# Mutating an antibody Fv against a Corynebacterium DUF4926 protein

A phenylalanine near the N-terminus was the most distinctive residue of this site, its ring lying against the antibody's heavy chain. The target was a DUF4926 domain-containing protein from Corynebacterium, possibly just one domain of it. All complexes here were modelled, and the binding outcomes were predicted from them rather than measured.

Target sequence: MPFNLFQTVRLTTDIPADESIDPPEPALSAGTTGTVVDLLDGTAYLVEFADDQGRTIALPALTEDQITRA

Starting Fv: VH: QVQLVQSGAEVKKPGSSVKVSCKASGGFSSNDLFSWVRQAPGQGLEWMGGIITDNGKANYAQKFQGRVTITADESTSTAYMELSSLRSEDTAVYYCARLYYDDDIFEFWGQGTLVTVSS VL: DIVMTQSPDSLAVSLGERATINCKSSQSHVSGRYLSRLGAWYQQKPGQPPKLLIYWGSTLASGVPDRFSGSGSGTDFTLTISSLQAEDVAVYYCQQFFGSDLTFGQGTKVEIK

Predicted starting complex, target first:
Amino acid sequence: MPFNLFQTVRLTTDIPADESIDPPEPALSAGTTGTVVDLLDGTAYLVEFADDQGRTIALPALTEDQITRA
Amino acid sequence: QVQLVQSGAEVKKPGSSVKVSCKASGGFSSNDLFSWVRQAPGQGLEWMGGIITDNGKANYAQKFQGRVTITADESTSTAYMELSSLRSEDTAVYYCARLYYDDDIFEFWGQGTLVTVSS
Amino acid sequence: DIVMTQSPDSLAVSLGERATINCKSSQSHVSGRYLSRLGAWYQQKPGQPPKLLIYWGSTLASGVPDRFSGSGSGTDFTLTISSLQAEDVAVYYCQQFFGSDLTFGQGTKVEIK
Repeated sequence: MPFNLFQTVRLTTDIPADESIDPPEPALSAGTTGTVVDLLDGTAYLVEFADDQGRTIALPALTEDQITRA
Repeated sequence: QVQLVQSGAEVKKPGSSVKVSCKASGGFSSNDLFSWVRQAPGQGLEWMGGIITDNGKANYAQKFQGRVTITADESTSTAYMELSSLRSEDTAVYYCARLYYDDDIFEFWGQGTLVTVSS
Repeated sequence: DIVMTQSPDSLAVSLGERATINCKSSQSHVSGRYLSRLGAWYQQKPGQPPKLLIYWGSTLASGVPDRFSGSGSGTDFTLTISSLQAEDVAVYYCQQFFGSDLTFGQGTKVEIK
């Protein structure tokens, strides 16, 4: 596994807003950092993105090629 | 064998500070989450905050923001929690807990440190 | 901060019967698709530190008997003990494993009826 639980990672690409909920999860820009919180069967990572007050703003499932070491 | 050994019990006066240590006998990994959790007599668990050893980032429960400082010293494999402006309500057992992943999630707890705040 | 609310506060169950504890998170800003995967459950017996039972919503921690199970949907999480044993008398706590906020629920005391 190239990334581990609680590792800080950085987006390699933009992630669109998640329109499946109301209100949608906001879009995230490439370069945004987040924290790995689940290893989803080893094929994806659940990544927490939080604002500057520590509030979670997005919790996308991301594949290995969508993130890199921060 | 991994153990978390905490510093001993303390008796403190209101208005003072306490600093509790938690030594990981097997050392830190790069991605440990160390949490500080307290429990007042007869009460539930209260997460105070934690630190991720990958980047040294600490996060705090809002109730303790401004009164608690959580740090880690990788050279001594020791995490610290310092709570200031102590009140009688801060009387509790203070636990450190270490959580990390190595093919499974592992979690270890220290033995607890009783802090008594009395005048 | 996230508020984790457990129900009931206490529960009395006969030996061998099912015990069910519910927990609800105040989190509302993110997709509920994965919220239940951040759920965790702890057991605490008197004079001992807590013990992790369930993480990632439904994964049993090492050494935990399979009579314990976790499930959830959105902001709602459930711990089930399928056949209560005498050694299961304890206080149980839920938690969400956000890296930024790991607030516990208030606890549920489980007793033999």

H: and L: mark the binder's heavy and light chains, each numbered sequentially, and unprefixed residues belong to the target.

In the starting design, the first lead, H:Leu33, H:Ile52 and H:Leu99 surrounded that phenylalanine, Phe6. The light chain covered a hydrophobic stretch including Val37, Leu46 and Leu59, and made polar contacts with Asp38 and Glu48.

## 1. H:Asp54 and H:Leu99

With leucine in place of H:Asp54 and glutamate in place of H:Leu99, the binder was predicted to bind far worse. The aspartate had hydrogen-bonded to the Thr8 backbone, and H:Leu99 had rested against Phe6. The mutant could not be placed reliably on the target, so its contacts were unknown. Losing a hydrogen bond and putting a charge beside an aromatic ring were both plausible costs.

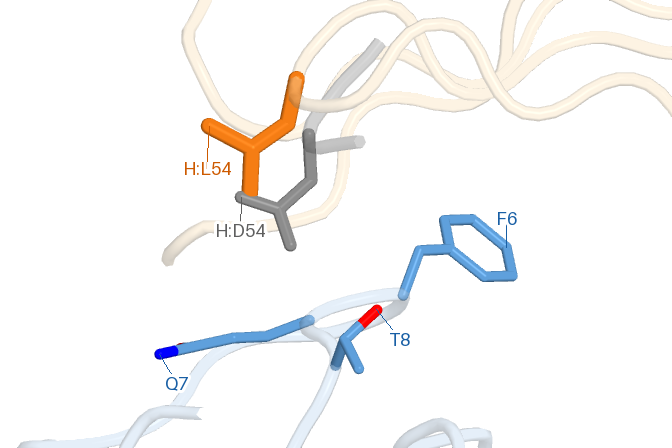
Leucine in place of H:Asp54, overlaid on the earlier pose near Phe6, Gln7 and Thr8, with the old side chain gray, the new one orange and target residues blue. The close-ups each come from a single predicted structure, whose polar contacts are dashed; the description keeps to bonds found in a majority of the models.

## 2. H:Asn31

Introduced into CDR-H1, isoleucine in place of H:Asn31 improved the predicted affinity. The asparagine had only grazed Asn4 through Gln7, whereas isoleucine packed against Phe6 and Gln7. A branched hydrocarbon probably suited the ring better than a polar amide, even though H:Ile105 lost its contact with Leu5. This mutant became the current lead.

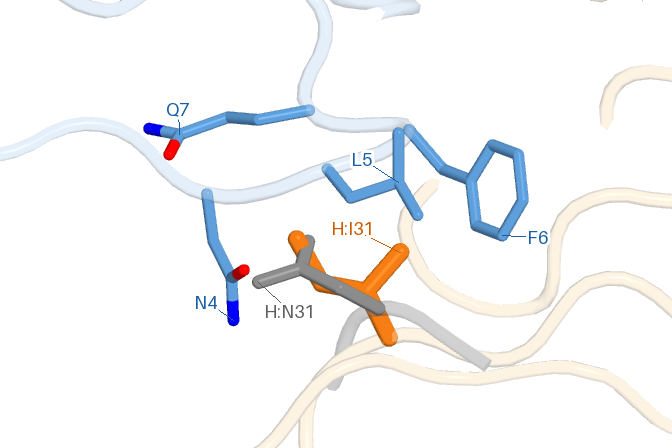
Isoleucine in place of H:Asn31, beside Asn4, Leu5, Phe6 and Gln7.

## 3. H:Ala58 and L:His29

Proline in place of H:Ala58 and aspartate in place of L:His29 left the modelled hold far looser than the current lead's. Neither residue at H:58 engaged the target. The histidine had packed on Pro23, which aspartate hardly reached. H:Tyr101 lost its backbone hydrogen bond to Asn4, and L:Tyr34 traded Leu46 and Ala61 for Leu59. New hydrogen bonds from H:Asp54 and L:Arg33 evidently did not compensate, and the lead stood.

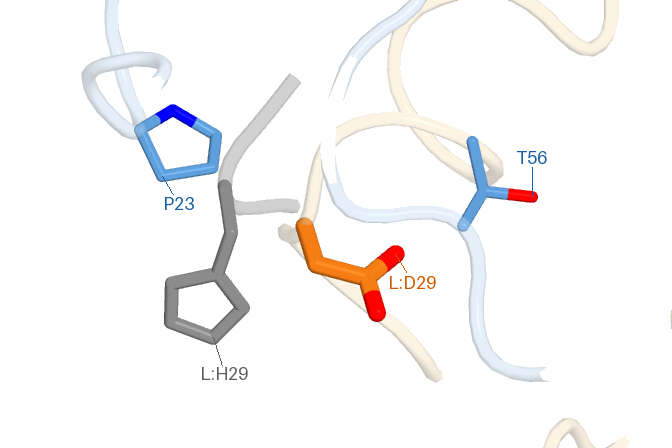
Aspartate in place of L:His29, with Pro23 and Thr56.

## 4. H:Asp54 and L:Trp56

Taken together, serine in place of H:Asp54 and tyrosine in place of L:Trp56 appeared to disfavor predicted binding strongly, and neither was kept. The aspartate only brushed Gln7 and Thr8 in this lead, and serine made no lasting contact. Tryptophan had covered Leu5, Asp38 and Leu39 while hydrogen-bonding to the Val37 backbone, but tyrosine retained only Asp38. The broad indole and its NH donor probably mattered, although the pairing left that unproven.

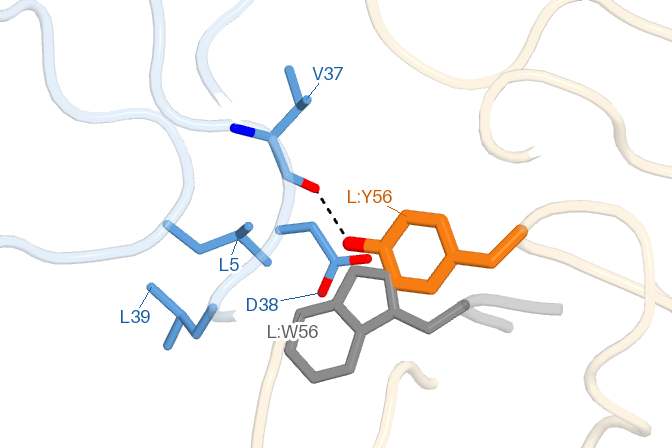
Tyrosine in place of L:Trp56, with Leu5, Val37, Asp38 and Leu39.

## 5. H:Ser30 and L:Leu35

The mutant with tyrosine in place of H:Ser30 and tryptophan in place of L:Leu35 underperformed the current lead in the prediction and was dropped. Tyrosine lost the serine's faint contact with Asn4. Tryptophan packed on Thr56 and Leu59, where leucine had only skimmed Leu59. However, H:Tyr101 lost its bond to Asn4 and L:Leu38 came off Leu46, suggesting that added bulk disturbed the existing fit.

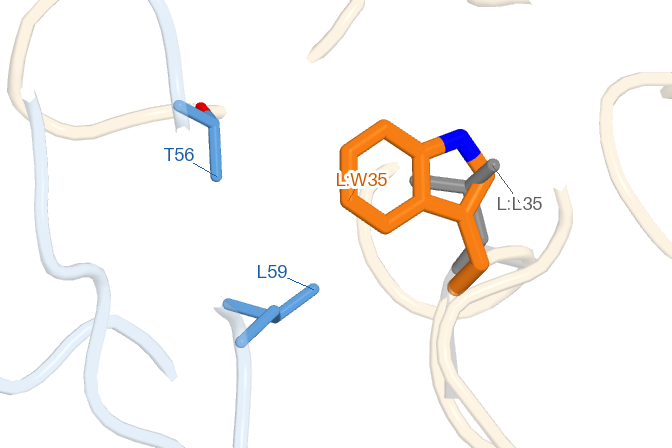
Tryptophan in place of L:Leu35, near Thr56 and Leu59.

## 6. H:Tyr100 and L:His29

Given isoleucine in place of H:Tyr100 and methionine in place of L:His29, the binder was expected to bind worse, so the lead was unchanged. Position H:100 made no regular contact either way, and methionine lay against Ile57 instead of Pro23. L:Tyr34 gained Leu40, but the H:Tyr101 bond to Asn4, L:Leu38 on Leu46 and L:Trp56 on Leu39 all disappeared. Both replacements of the histidine had now lost Pro23 packing, a possible shared cost.

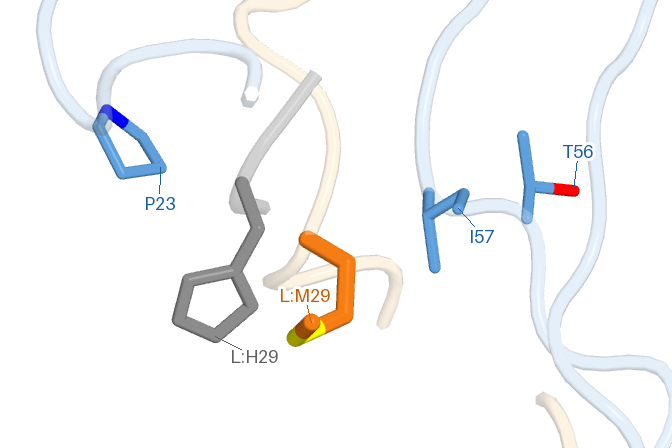
Methionine in place of L:His29, with Pro23, Thr56 and Ile57.

## 7. L:Arg33 and L:Gly99

Introducing leucine in place of L:Arg33 and valine in place of L:Gly99 improved the computed affinity. Position L:33 stayed clear of the target. Valine preserved the glycine's backbone hydrogen bond to Glu48 and added packing on Phe6, Thr35 and Val37, while L:Tyr34 reached Leu40 and L:Ser100 bonded to Thr56. Filling a largely nonpolar gap was the likeliest explanation, though valine was not tested alone. Both mutations entered the lead.

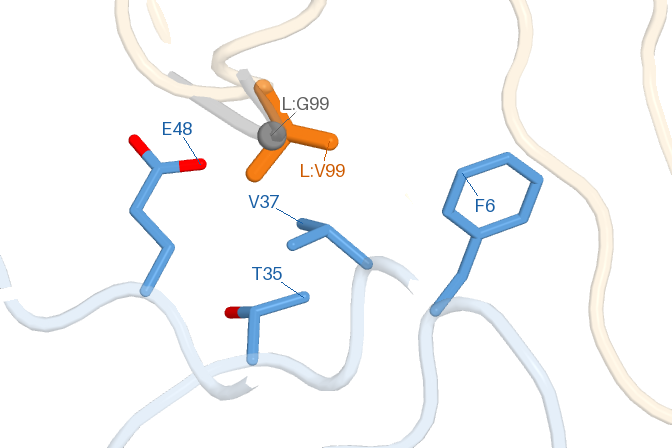
Valine in place of L:Gly99, among Phe6, Thr35, Val37 and Glu48.

## 8. L:Ser28 and L:Gly32

Lysine in place of both L:Ser28 and L:Gly32 left the predicted hold about as it was. Neither position engaged the target before or after, so the added positive charges apparently found no partner on this acidic protein. They were not carried forward.

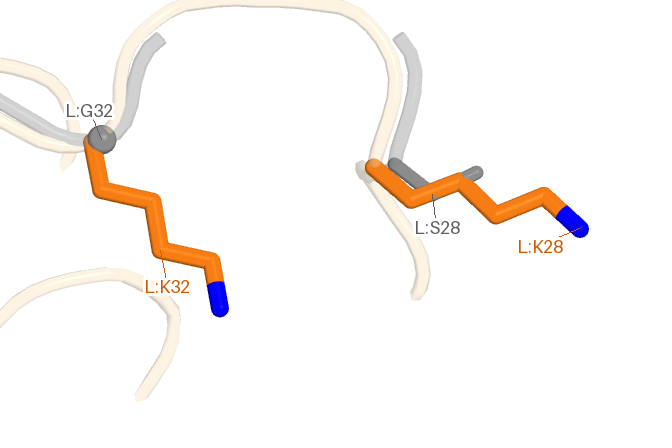
Lysines in place of L:Ser28 and L:Gly32, with no target residue near enough to draw.

## 9. H:Leu99 and L:Phe97

As a pair, phenylalanine in place of H:Leu99 and methionine in place of L:Phe97 appeared to favor modelled binding. The new heavy-chain ring packed on Phe6, as leucine had. The light chain gave up its own ring's contact with Phe6, and methionine just grazed Val37. Aromatic packing may have worked better from the heavy-chain side, but the two effects could not be separated. This became the current lead.

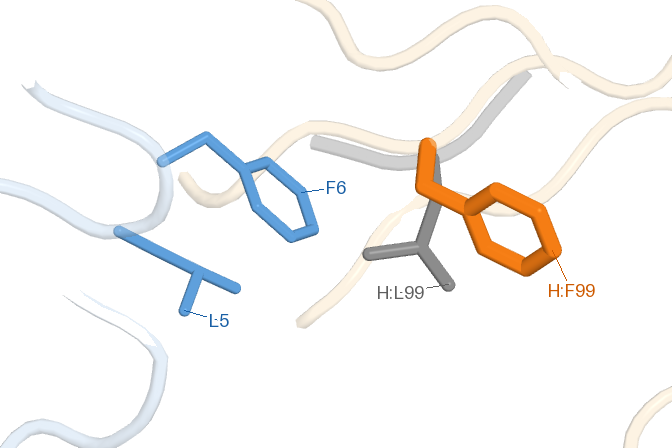
Phenylalanine in place of H:Leu99, beside Leu5 and Phe6.

## 10. H:Ser29 and L:Ser100

Asparagine in place of H:Ser29, with phenylalanine in place of L:Ser100, fell short of the current lead in predicted binding and was set aside. Position H:29 remained off the interface. L:Ser100 had hydrogen-bonded to Glu48, Thr56 and the Gly54 backbone, while phenylalanine merely packed on Glu48, Ala50 and Gly54. A ring with no hydroxyl probably could not replace that network. H:Asp54 also lost its bond to Thr8.

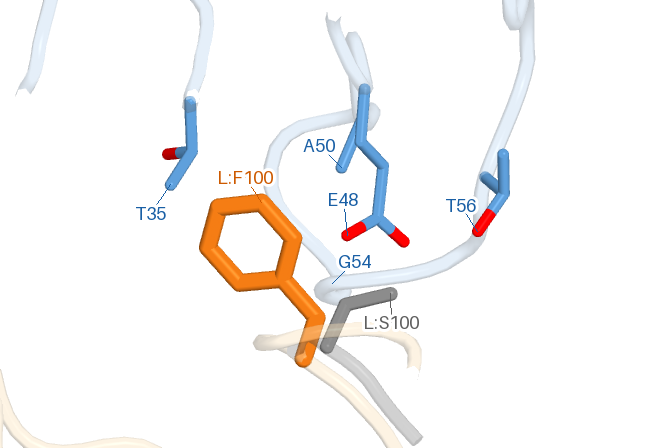
Phenylalanine in place of L:Ser100, with Thr35, Glu48, Ala50, Gly54 and Thr56.

## 11. L:Ser28 and L:Ser100

When the mutations were lysine in place of L:Ser28 and phenylalanine in place of L:Ser100, predicted binding was worse, and the lead stayed. Lysine came within marginal reach of Asp22, and phenylalanine again exchanged hydrogen bonds for packing. Since this lysine had been tolerated in mutant 8, suspicion fell on the phenylalanine.

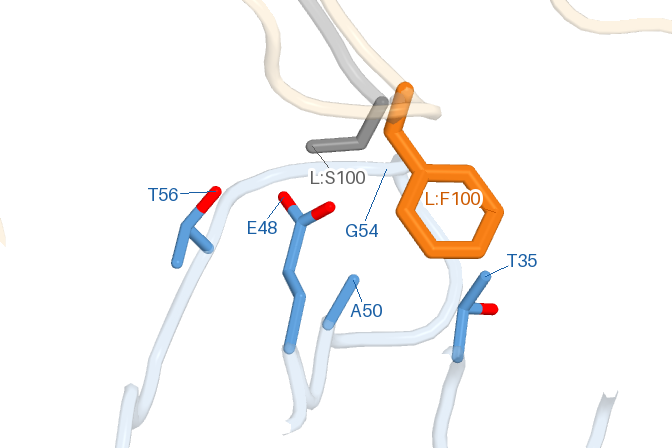
Phenylalanine in place of L:Ser100, near Thr35, Glu48, Ala50, Gly54 and Thr56.

## 12. L:Gly32 and L:Ser100

Introduced together, lysine in place of L:Gly32 and phenylalanine in place of L:Ser100 severely compromised the predicted affinity and were discarded. Position L:32 still had no partner, and the ring now lay on Val37 and Glu48. The serine's hydrogen bonds were gone, as were those from H:Tyr101 to Asn4 and L:Trp56 to Val37. That wider disruption might explain the larger drop.

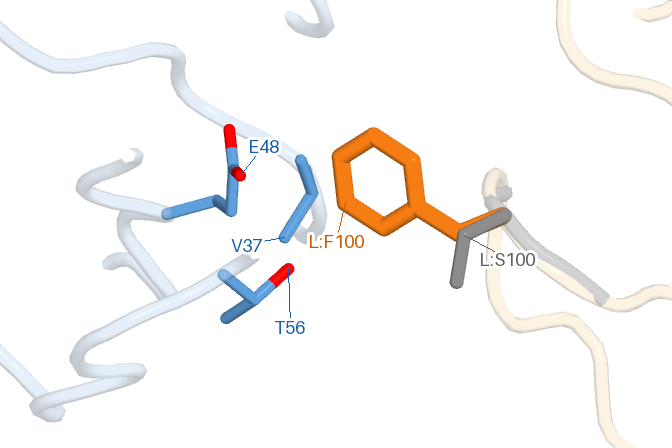
Phenylalanine in place of L:Ser100, with the old binder overlaid on the new pose near Val37, Glu48 and Thr56.

## 13. H:Asp32 and L:Ser100

Serine in place of H:Asp32 and phenylalanine in place of L:Ser100 loosened the computed hold, leaving the lead unchanged. The new serine brushed Phe6, where aspartate had made no steady contact, and L:Phe98 lost Leu59. Phenylalanine once more packed on Glu48, Ala50 and Gly54 without hydrogen bonds. Its setbacks with different partners implicated the loss of L:Ser100.

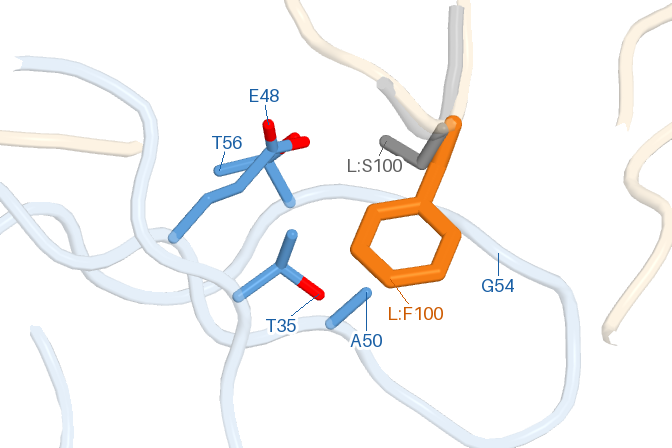
Phenylalanine in place of L:Ser100, shown against Thr35, Glu48, Ala50, Gly54 and Thr56.

## 14. H:Asn55

On its own, histidine in place of H:Asn55 appeared to disfavor predicted binding and was not adopted. Asparagine had hydrogen-bonded to Thr8, whereas histidine only packed against it, perhaps because the ring could not match the amide's geometry. Elsewhere, L:Val99 gained Val37 and L:Arg37 lost its packing on Asp38.

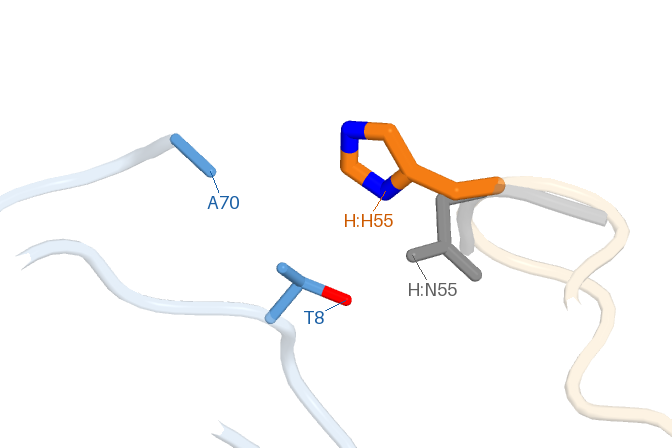
Histidine in place of H:Asn55, with Thr8 and Ala70.

## 15. H:Leu33 and L:Val99

The combination of phenylalanine in place of H:Leu33 and histidine in place of L:Val99 trailed the current lead in the prediction and was not kept. Position H:33 still packed on Phe6. Histidine hydrogen-bonded to Thr35 and packed on Thr35 and Glu48, but lost valine's Phe6 contact and backbone bond to Glu48. H:Asp54 also lost its bond to Thr8. Either larger side chain could have crowded the site.

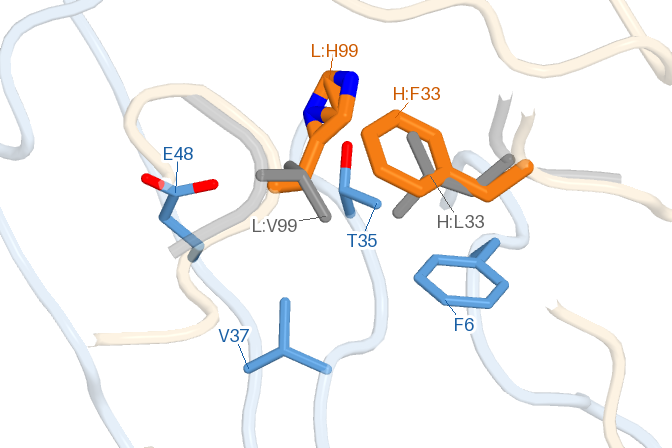
Histidine in place of L:Val99 and phenylalanine in place of H:Leu33, with Phe6, Thr35, Val37 and Glu48.

## The resulting design

The best design overall was mutant 9, carrying H:Ile31, H:Phe99, L:Leu33, L:Met97 and L:Val99. It was predicted to bind far better than the starting Fv, with a confidently modelled interface.

Final Fv: VH: QVQLVQSGAEVKKPGSSVKVSCKASGGFSSIDLFSWVRQAPGQGLEWMGGIITDNGKANYAQKFQGRVTITADESTSTAYMELSSLRSEDTAVYYCARFYYDDDIFEFWGQGTLVTVSS VL: DIVMTQSPDSLAVSLGERATINCKSSQSHVSGLYLSRLGAWYQQKPGQPPKLLIYWGSTLASGVPDRFSGSGSGTDFTLTISSLQAEDVAVYYCQQMFVSDLTFGQGTKVEIK

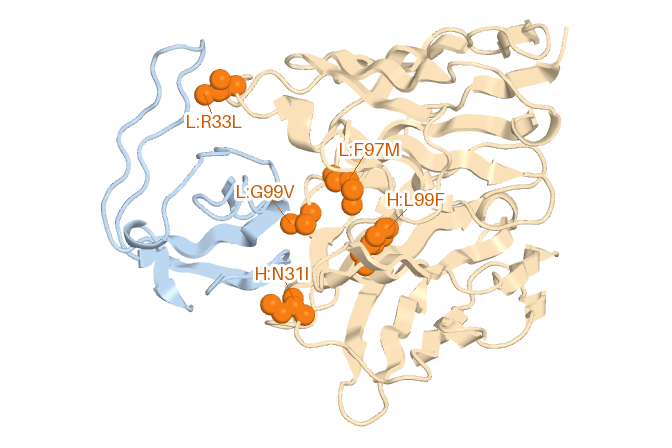
The whole final complex, with the target pale blue, the binder pale orange and side chains that differ from the start as orange spheres.

## What this target wanted

The predictions favored a hydrophobic enclosure for Phe6, built from H:Ile31, H:Leu33, H:Ile52, H:Phe99 and a compact L:Val99. Broad aromatics, H:Tyr101 and L:Trp56, covered Leu5 and Leu39 while bonding to the target backbone. L:Val30, L:Tyr34, L:Leu38 and L:Phe98 supplied further packing, and L:Arg37 paired with Asp38, though none of these five was varied.

At the polar spots, the predictions favored small hydrogen-bonding side chains: H:Asn55, and probably H:Asp54, at Thr8, and L:Ser100 at Glu48, Gly54 and Thr56. They argued against trading those bonds for ring packing and, less certainly, against shrinking L:Trp56, replacing L:His29 or placing a charge beside Phe6.